# A nanobody against a Bacteroidales helix-turn-helix protein

The surface this nanobody covers is made of two helical stretches and the loops beside them, with hydrophobic side chains lying among charged ones. It belongs to an HTH cro/C1-type domain-containing protein from Bacteroidales. Every structure and outcome here is computed, and none comes from a binding experiment.

The target sequence, possibly one domain of the protein: MKPLGQLIKEELAAQERSVSWFARKLNIDRSNVYRLFQKNSIDTLLLARICRVLGKNFFEILSGEFDRVHNSRQ

The starting nanobody: QVQLQESGGGLVQAGGSLRLSCKASGISISSVLTTWYRQAPGKERELVALINGGKPIHTVDSVKGRFTISRDNVQNTVYLEMNNLKPEDTAVYYCNAVDLDDLEEYWGQGTQVTVSS

The predicted pose of the binder on its target:
Amino acid sequence: MKPLGQLIKEELAAQERSVSWFARKLNIDRSNVYRLFQKNSIDTLLLARICRVLGKNFFEILSGEFDRVHNSRQ
Amino acid sequence: QVQLQESGGGLVQAGGSLRLSCKASGISISSVLTTWYRQAPGKERELVALINGGKPIHTVDSVKGRFTISRDNVQNTVYLEMNNLKPEDTAVYYCNAVDLDDLEEYWGQGTQVTVSS
Repeated sequence: MKPLGQLIKEELAAQERSVSWFARKLNIDRSNVYRLFQKNSIDTLLLARICRVLGKNFFEILSGEFDRVHNSRQ
Repeated sequence: QVQLQESGGGLVQAGGSLRLSCKASGISISSVLTTWYRQAPGKERELVALINGGKPIHTVDSVKGRFTISRDNVQNTVYLEMNNLKPEDTAVYYCNAVDLDDLEEYWGQGTQVTVSS
């Protein structure tokens, strides 16, 4: 799985939304958004807010990866 | 009043095991996203594992295969089973709960885990 921050960056780009727009919606500055894109792990509340802003359930993506690894045949 | 109470920390030799508990009151663990975080001295807090309801969602790579998150709905408790502990796992471990419907967040007080070499 790609790092979680990279998945968020790709979704933002797919929705054609700017980093400035995303920073405003999250009420954080732009530098923190760029740092977010580099992270493998994001605090749970922040991730929940990101899911609401982008309309995408990143927790399901994490859950799918967990199931694949733990259900990958015995 | 929502409260989270961690327990099960302590001193253990490298290679050993511990089981942390996070007992919830005032909220059902089946209705929230529960996360274990840890913070070592001089480091930022990092997410370790998370579970939604009864389904483990994520365990970070540094502890993958060694730590398991689970829950017991009857006891209203989330557990972190830690195996093959390393000195690098030394930290204060925090239980966190987020209600995804209203984005309310709750923290426990933390429990110290110390792994001696």

Residues are numbered sequentially along each chain, with no antibody numbering scheme. One target helix presents Thr44, Leu45 and Arg52, mostly to the nanobody's CDR3 loop. The other presents Phe59, Leu62, Ser63, Phe66 and Asp67, mostly to CDR2. CDR1 touches both, while the framework meets the target's Asp43 and Thr44. Each round makes one mutation in the parent, meaning the best design so far.

1. What happens when the binder's lysine 55 is changed to tyrosine? This CDR2 lysine forms a salt bridge with the target's Asp67. Predicted binding is much weaker, and the variant has no reliable placement on the target. Tyrosine can donate a hydrogen bond but carries no positive charge, so the lost pairing with the aspartate is a likely cause.

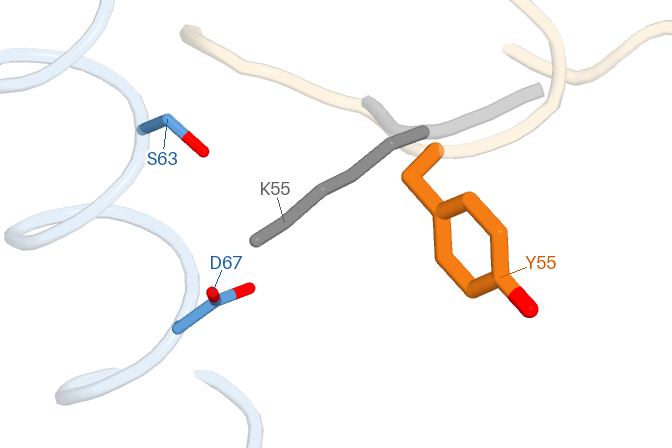
Lysine 55 to tyrosine, overlaid on the parent's pose near Ser63 and Asp67, with the old side chain in gray, the new one in orange and target residues in blue. Each close-up shows one of several predicted models, with close polar atoms joined by dashes; the text follows the consensus of the predictions, so the two can differ.

2. How does leucine 103 to lysine fare in CDR3? The leucine rests against the target's Leu45 and Arg52. The modelled interface deteriorates sharply, leaving no dependable pose. Lysine probably makes a poorer partner for Leu45, and it would bring a positive charge close to an arginine.

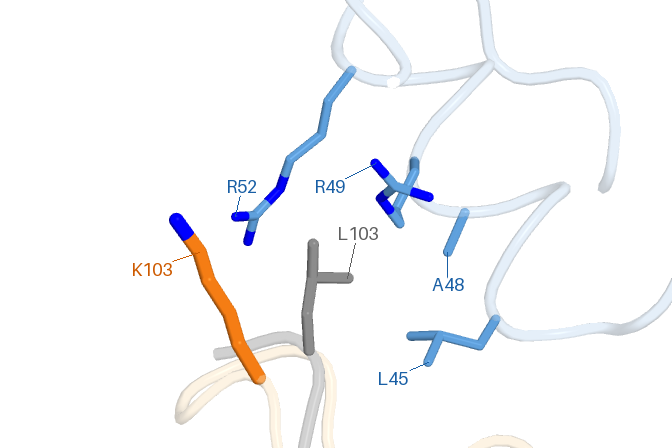
Leucine 103 to lysine, overlaid on the parent's pose beside the target's Leu45, Ala48, Arg49 and Arg52.

3. What about leucine 100 to tryptophan, in the same loop? Leu100 hydrogen bonds to the target's Arg52 through its backbone. The mutation is predicted to weaken binding, and the variant's position is uncertain. Tryptophan has the same backbone atoms, so the effect is presumably indirect: its large ring may fit poorly and shift the loop.

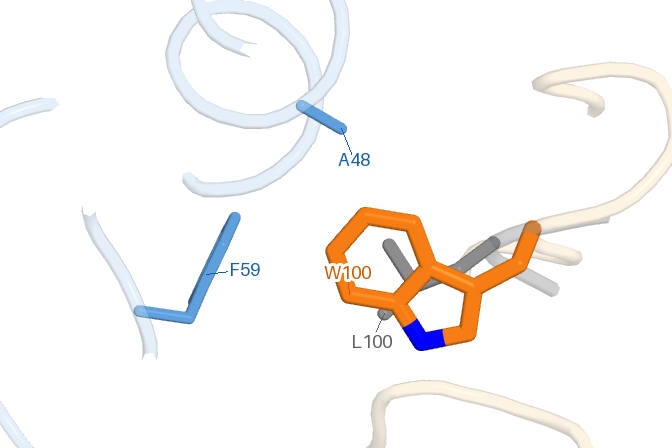
Leucine 100 to tryptophan, shown with the target's Ala48 and Phe59.

4. What does leucine 50 to glycine do? This CDR2 leucine only grazes the target's Phe59. The variant underperforms badly in silico, with no well-defined binding arrangement. So light a contact hardly explains the loss. Glycine removes the side chain and frees the backbone, which suggests that the leucine also supports the nanobody's own binding face.

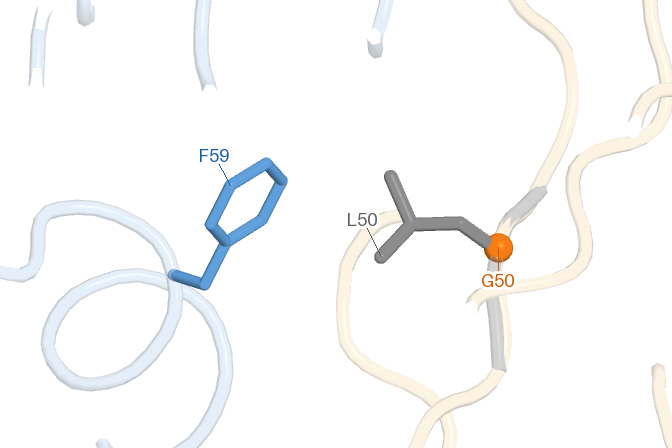
Leucine 50 to glycine, overlaid on the parent's pose next to the target's Phe59.

5. In CDR1, what follows from leucine 33 to phenylalanine? Leu33 lies against the target's Thr44 and Phe59, touching both helices. Predicted binding is far weaker, and no trustworthy pose emerges. Both residues are hydrophobic, so shape is the likelier issue: a broad, rigid ring may not fit here.

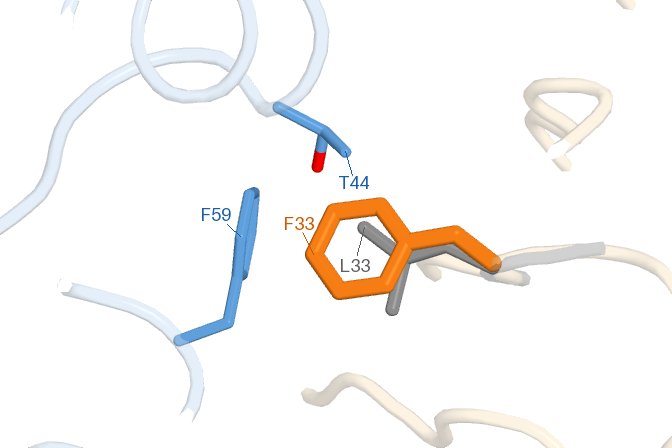
Leucine 33 to phenylalanine, overlaid on the parent's pose with the target's Thr44 and Phe59.

6. Back in CDR3, how does aspartate 101 to histidine compare? Asp101 makes a backbone hydrogen bond to the target's Arg52. The modelled interface deteriorates markedly, and the docking becomes uncertain. A backbone contact alone does not explain this. The aspartate may help shape the loop, or its negative charge may suit the nearby arginine.

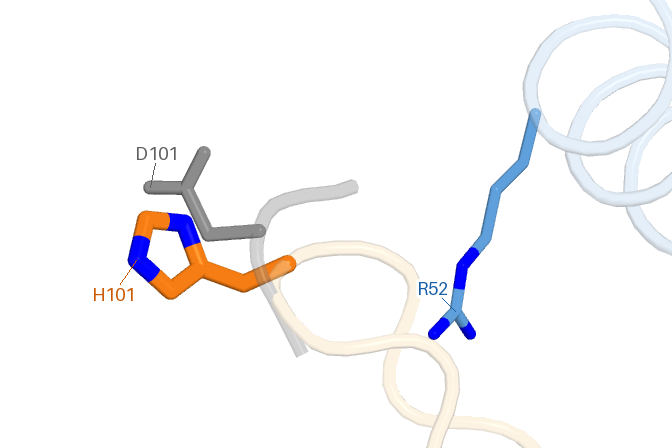
Aspartate 101 to histidine, shown with the target's Arg52.

7. What is the effect of leucine 103 to asparagine? The parent's leucine contacts the target's Leu45 and Arg52. This mutation is predicted to weaken binding greatly, again without a credible pose. Asparagine is neutral and close to leucine in size, so charge repulsion cannot be the whole story at this position. Like lysine, it probably lacks the branched hydrocarbon surface that suits this spot.

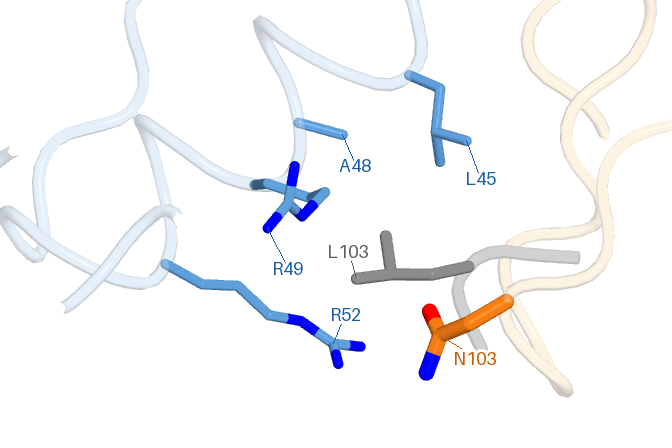
Leucine 103 to asparagine, overlaid on the parent's pose among the target's Leu45, Ala48, Arg49 and Arg52.

8. And leucine 100 to arginine? The leucine's main contact is its backbone hydrogen bond to the target's Arg52. The variant falls far short of the parent in silico and cannot be placed with confidence. Arginine, like tryptophan, is larger than leucine and may disturb the loop. Its positive charge near Arg52 could add a further penalty.

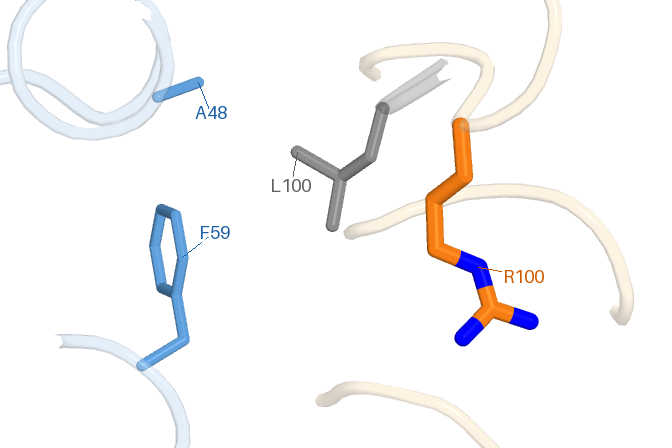
Leucine 100 to arginine, overlaid on the parent's pose near the target's Ala48 and Phe59.

9. How does CDR2 respond to isoleucine 57 to threonine? Ile57 nestles against the target's Phe59, Leu62 and Ser63. Predicted binding is much weaker, with no settled pose. Threonine keeps the branch near the backbone but is shorter and carries a hydroxyl, so it probably fills this largely hydrophobic spot less well.

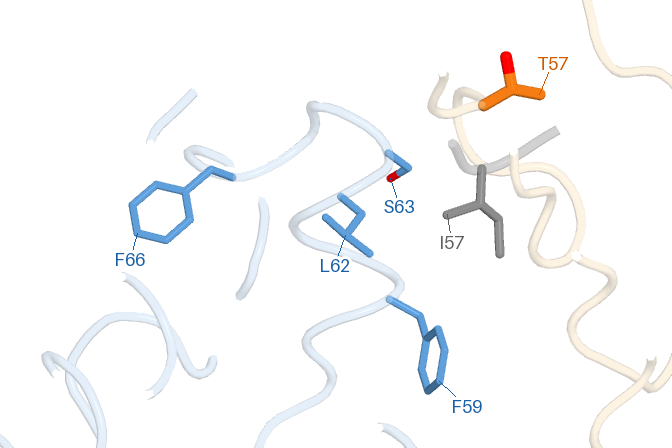
Isoleucine 57 to threonine, shown with the target's Phe59, Leu62, Ser63 and Phe66.

10. What comes of lysine 55 to arginine? The lysine's partner is the target's Asp67, through a salt bridge. Predicted binding is about the same, and the parent stays. Arginine keeps the bridge and adds a hydrogen bond to the target's Ser63, without evident benefit. Set beside the tyrosine result, this suggests that positive charge is what counts here.

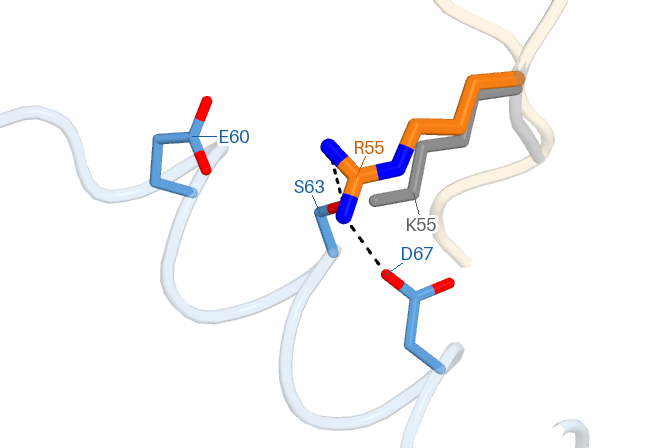
Lysine 55 to arginine, shown with the target's Glu60, Ser63 and Asp67.

11. Does valine 98 to threonine make a difference? This CDR3 valine sits against the target's Thr44 and Leu45. The modelled interface deteriorates severely, and the pose is no longer reliable. Threonine has nearly the same shape, with a hydroxyl replacing one methyl group. The likely cost is burying that polar group against Leu45 without a good hydrogen-bonding partner.

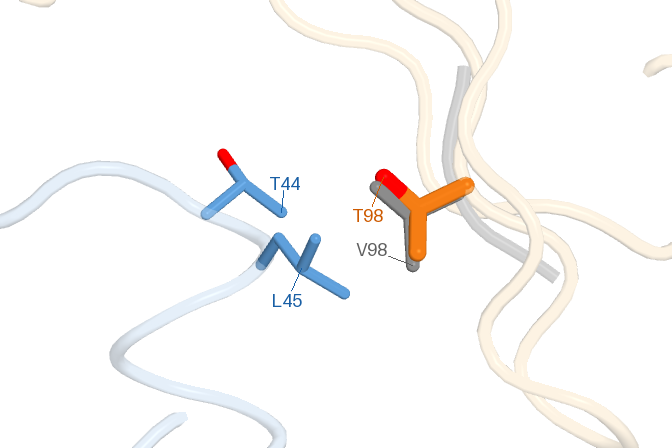
Valine 98 to threonine, overlaid on the parent's pose against the target's Thr44 and Leu45.

12. Where does leucine 103 to tryptophan lead? Once more, the leucine being replaced touches the target's Leu45 and Arg52. The variant underperforms by a wide margin in silico, with no clear docking position. Tryptophan is hydrophobic but much bulkier. Together with lysine and asparagine, it suggests that this site needs both leucine's nonpolar character and something near its size.

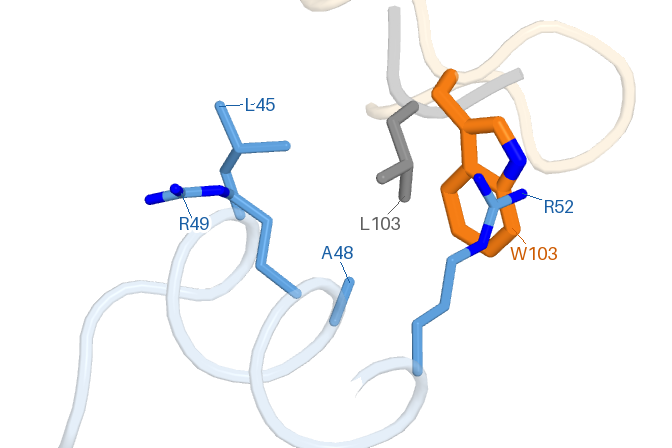
Leucine 103 to tryptophan, overlaid on the parent's pose by the target's Leu45, Ala48, Arg49 and Arg52.

13. What happens with asparagine 52 to tyrosine? The binder's Asn52, in CDR2, has no consistent contact with the target. Predicted binding is stronger, and this variant becomes the parent. The tyrosine makes no consistent contact either, but over in CDR3, Leu103 now also touches the target's Ala48 and Arg49. The nanobody may be seated a little differently, though the contacts do not show how the tyrosine would cause that.

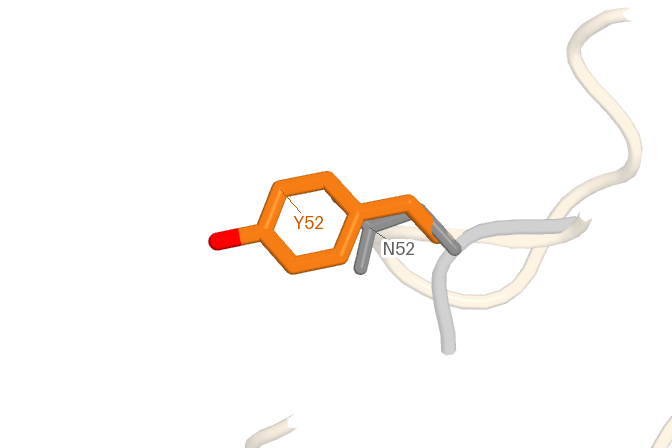
Asparagine 52 to tyrosine, with no target residue close enough to be drawn.

14. With Tyr52 in place, how does leucine 33 to phenylalanine behave? Leu33 still contacts the target's Thr44 and Phe59. The mutation is predicted to weaken binding substantially, and the variant's placement is doubtful. The same result in two parents supports the idea that the ring is too bulky for this position.

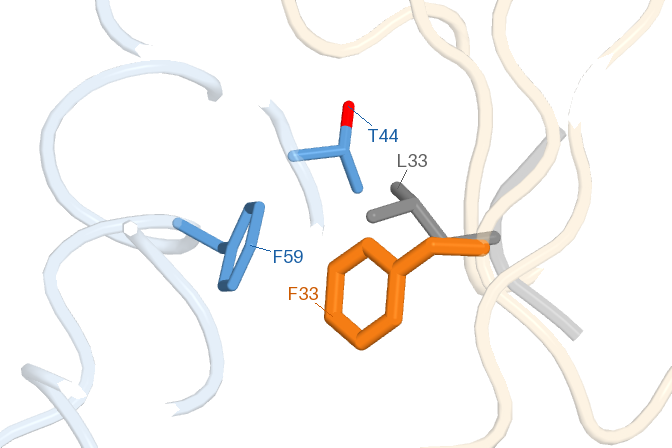
Leucine 33 to phenylalanine in the Tyr52 parent, shown with the target's Thr44 and Phe59.

15. What does isoleucine 57 to methionine bring? In this parent, Ile57 leans on the target's Phe59 and Ser63. Predicted binding is far weaker. Methionine touches the same two residues, but its neighbors lose their hold: Lys55 gives up a hydrogen bond to Ser63 and its salt bridge with Asp67, and Pro56 leaves Phe66. Isoleucine's particular shape may position this stretch of CDR2 in a way that neither flexible methionine nor smaller, polar threonine can.

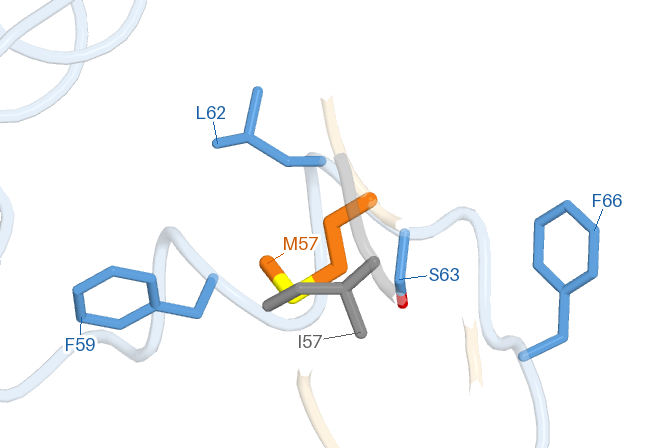
Isoleucine 57 to methionine, shown with the target's Phe59, Leu62, Ser63 and Phe66.

16. How about leucine 33 to valine? The leucine lies against the target's Thr44 and Phe59. The modelled interface improves, and the mutation is carried forward. Valine keeps both contacts, while the binder's Tyr52 now meets the target's Phe59 and hydrogen bonds to Asn57 and Glu60. The framework's Tyr37 loses one of its hydrogen bonds to Thr44. A smaller residue at 33 plausibly lets Tyr52 settle onto the target, which also fits the poor showing of the larger phenylalanine.

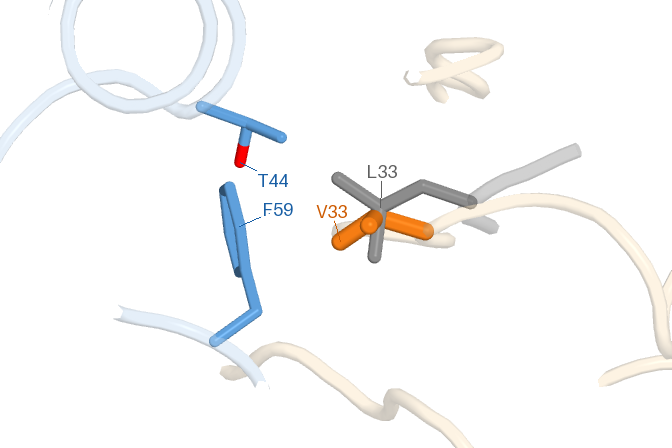
Leucine 33 to valine, shown with the target's Thr44 and Phe59.

17. What results from glycine 53 to lysine? This CDR2 glycine, next to Tyr52, makes no lasting contact with the target. The variant outperforms the parent in silico and replaces it. Lys53 forms a salt bridge with the target's Glu60. The gain probably comes from adding a complementary charge at a position with no existing contact to lose.

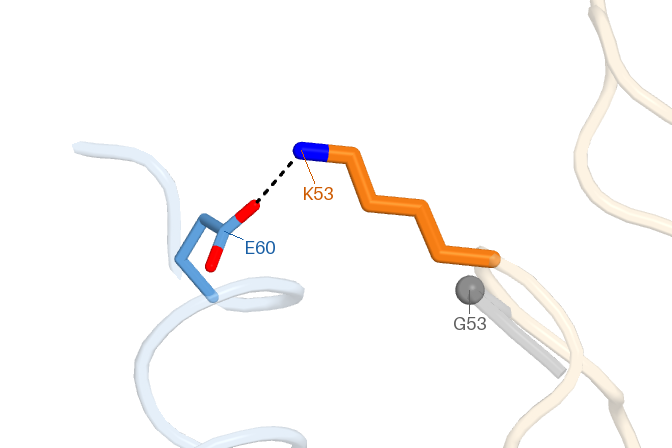
Glycine 53 to lysine, shown with the target's Glu60.

The best design overall carries three mutations: leucine 33 to valine, asparagine 52 to tyrosine and glycine 53 to lysine. Its predicted binding is much stronger than that of the starting nanobody, and its interface is modelled with confidence.

The final sequence: QVQLQESGGGLVQAGGSLRLSCKASGISISSVVTTWYRQAPGKERELVALIYKGKPIHTVDSVKGRFTISRDNVQNTVYLEMNNLKPEDTAVYYCNAVDLDDLEEYWGQGTQVTVSS

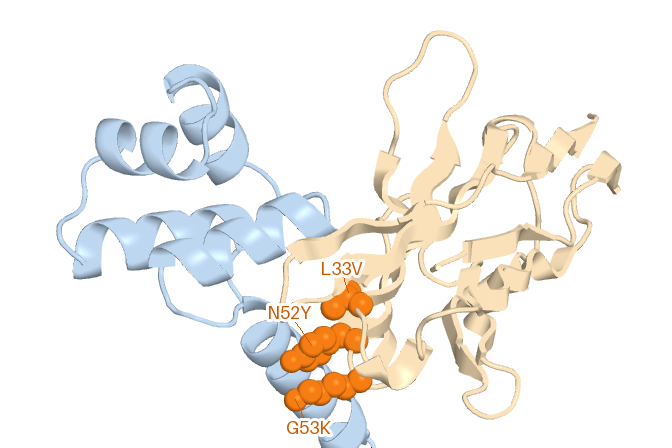
The whole final complex, with the target in pale blue, the binder in pale orange and the side chains that differ from the start as orange spheres.

So what does this target want from a binder? The predictions favor compact hydrophobic side chains against its two helices. The binder's Val33 spans the target's Thr44 and Phe59, Leu50 and Ile57 also meet Phe59, and Val98 covers Thr44 and Leu45. Leu100 and Leu103 lie against Ala48, while the backbones of Leu100 and Asp101 hold Arg52. The binder's Thr35, Tyr37 and Arg45 add polar contacts with the target's Asp43 and Thr44, though none of the three is mutated here.

Along the target's acidic helix, the predictions favor positive charge: lysine at binder position 53 for Glu60, and lysine or arginine at 55 for Asp67. Tyrosine suits position 52, and it reaches the target once position 33 is valine. The models argue against large aromatic rings at 33, 55, 100 and 103, positive charge at 100 and 103, and polar replacements at 57, 98 and 103. They also disfavor glycine at 50, methionine at 57 and histidine at 101.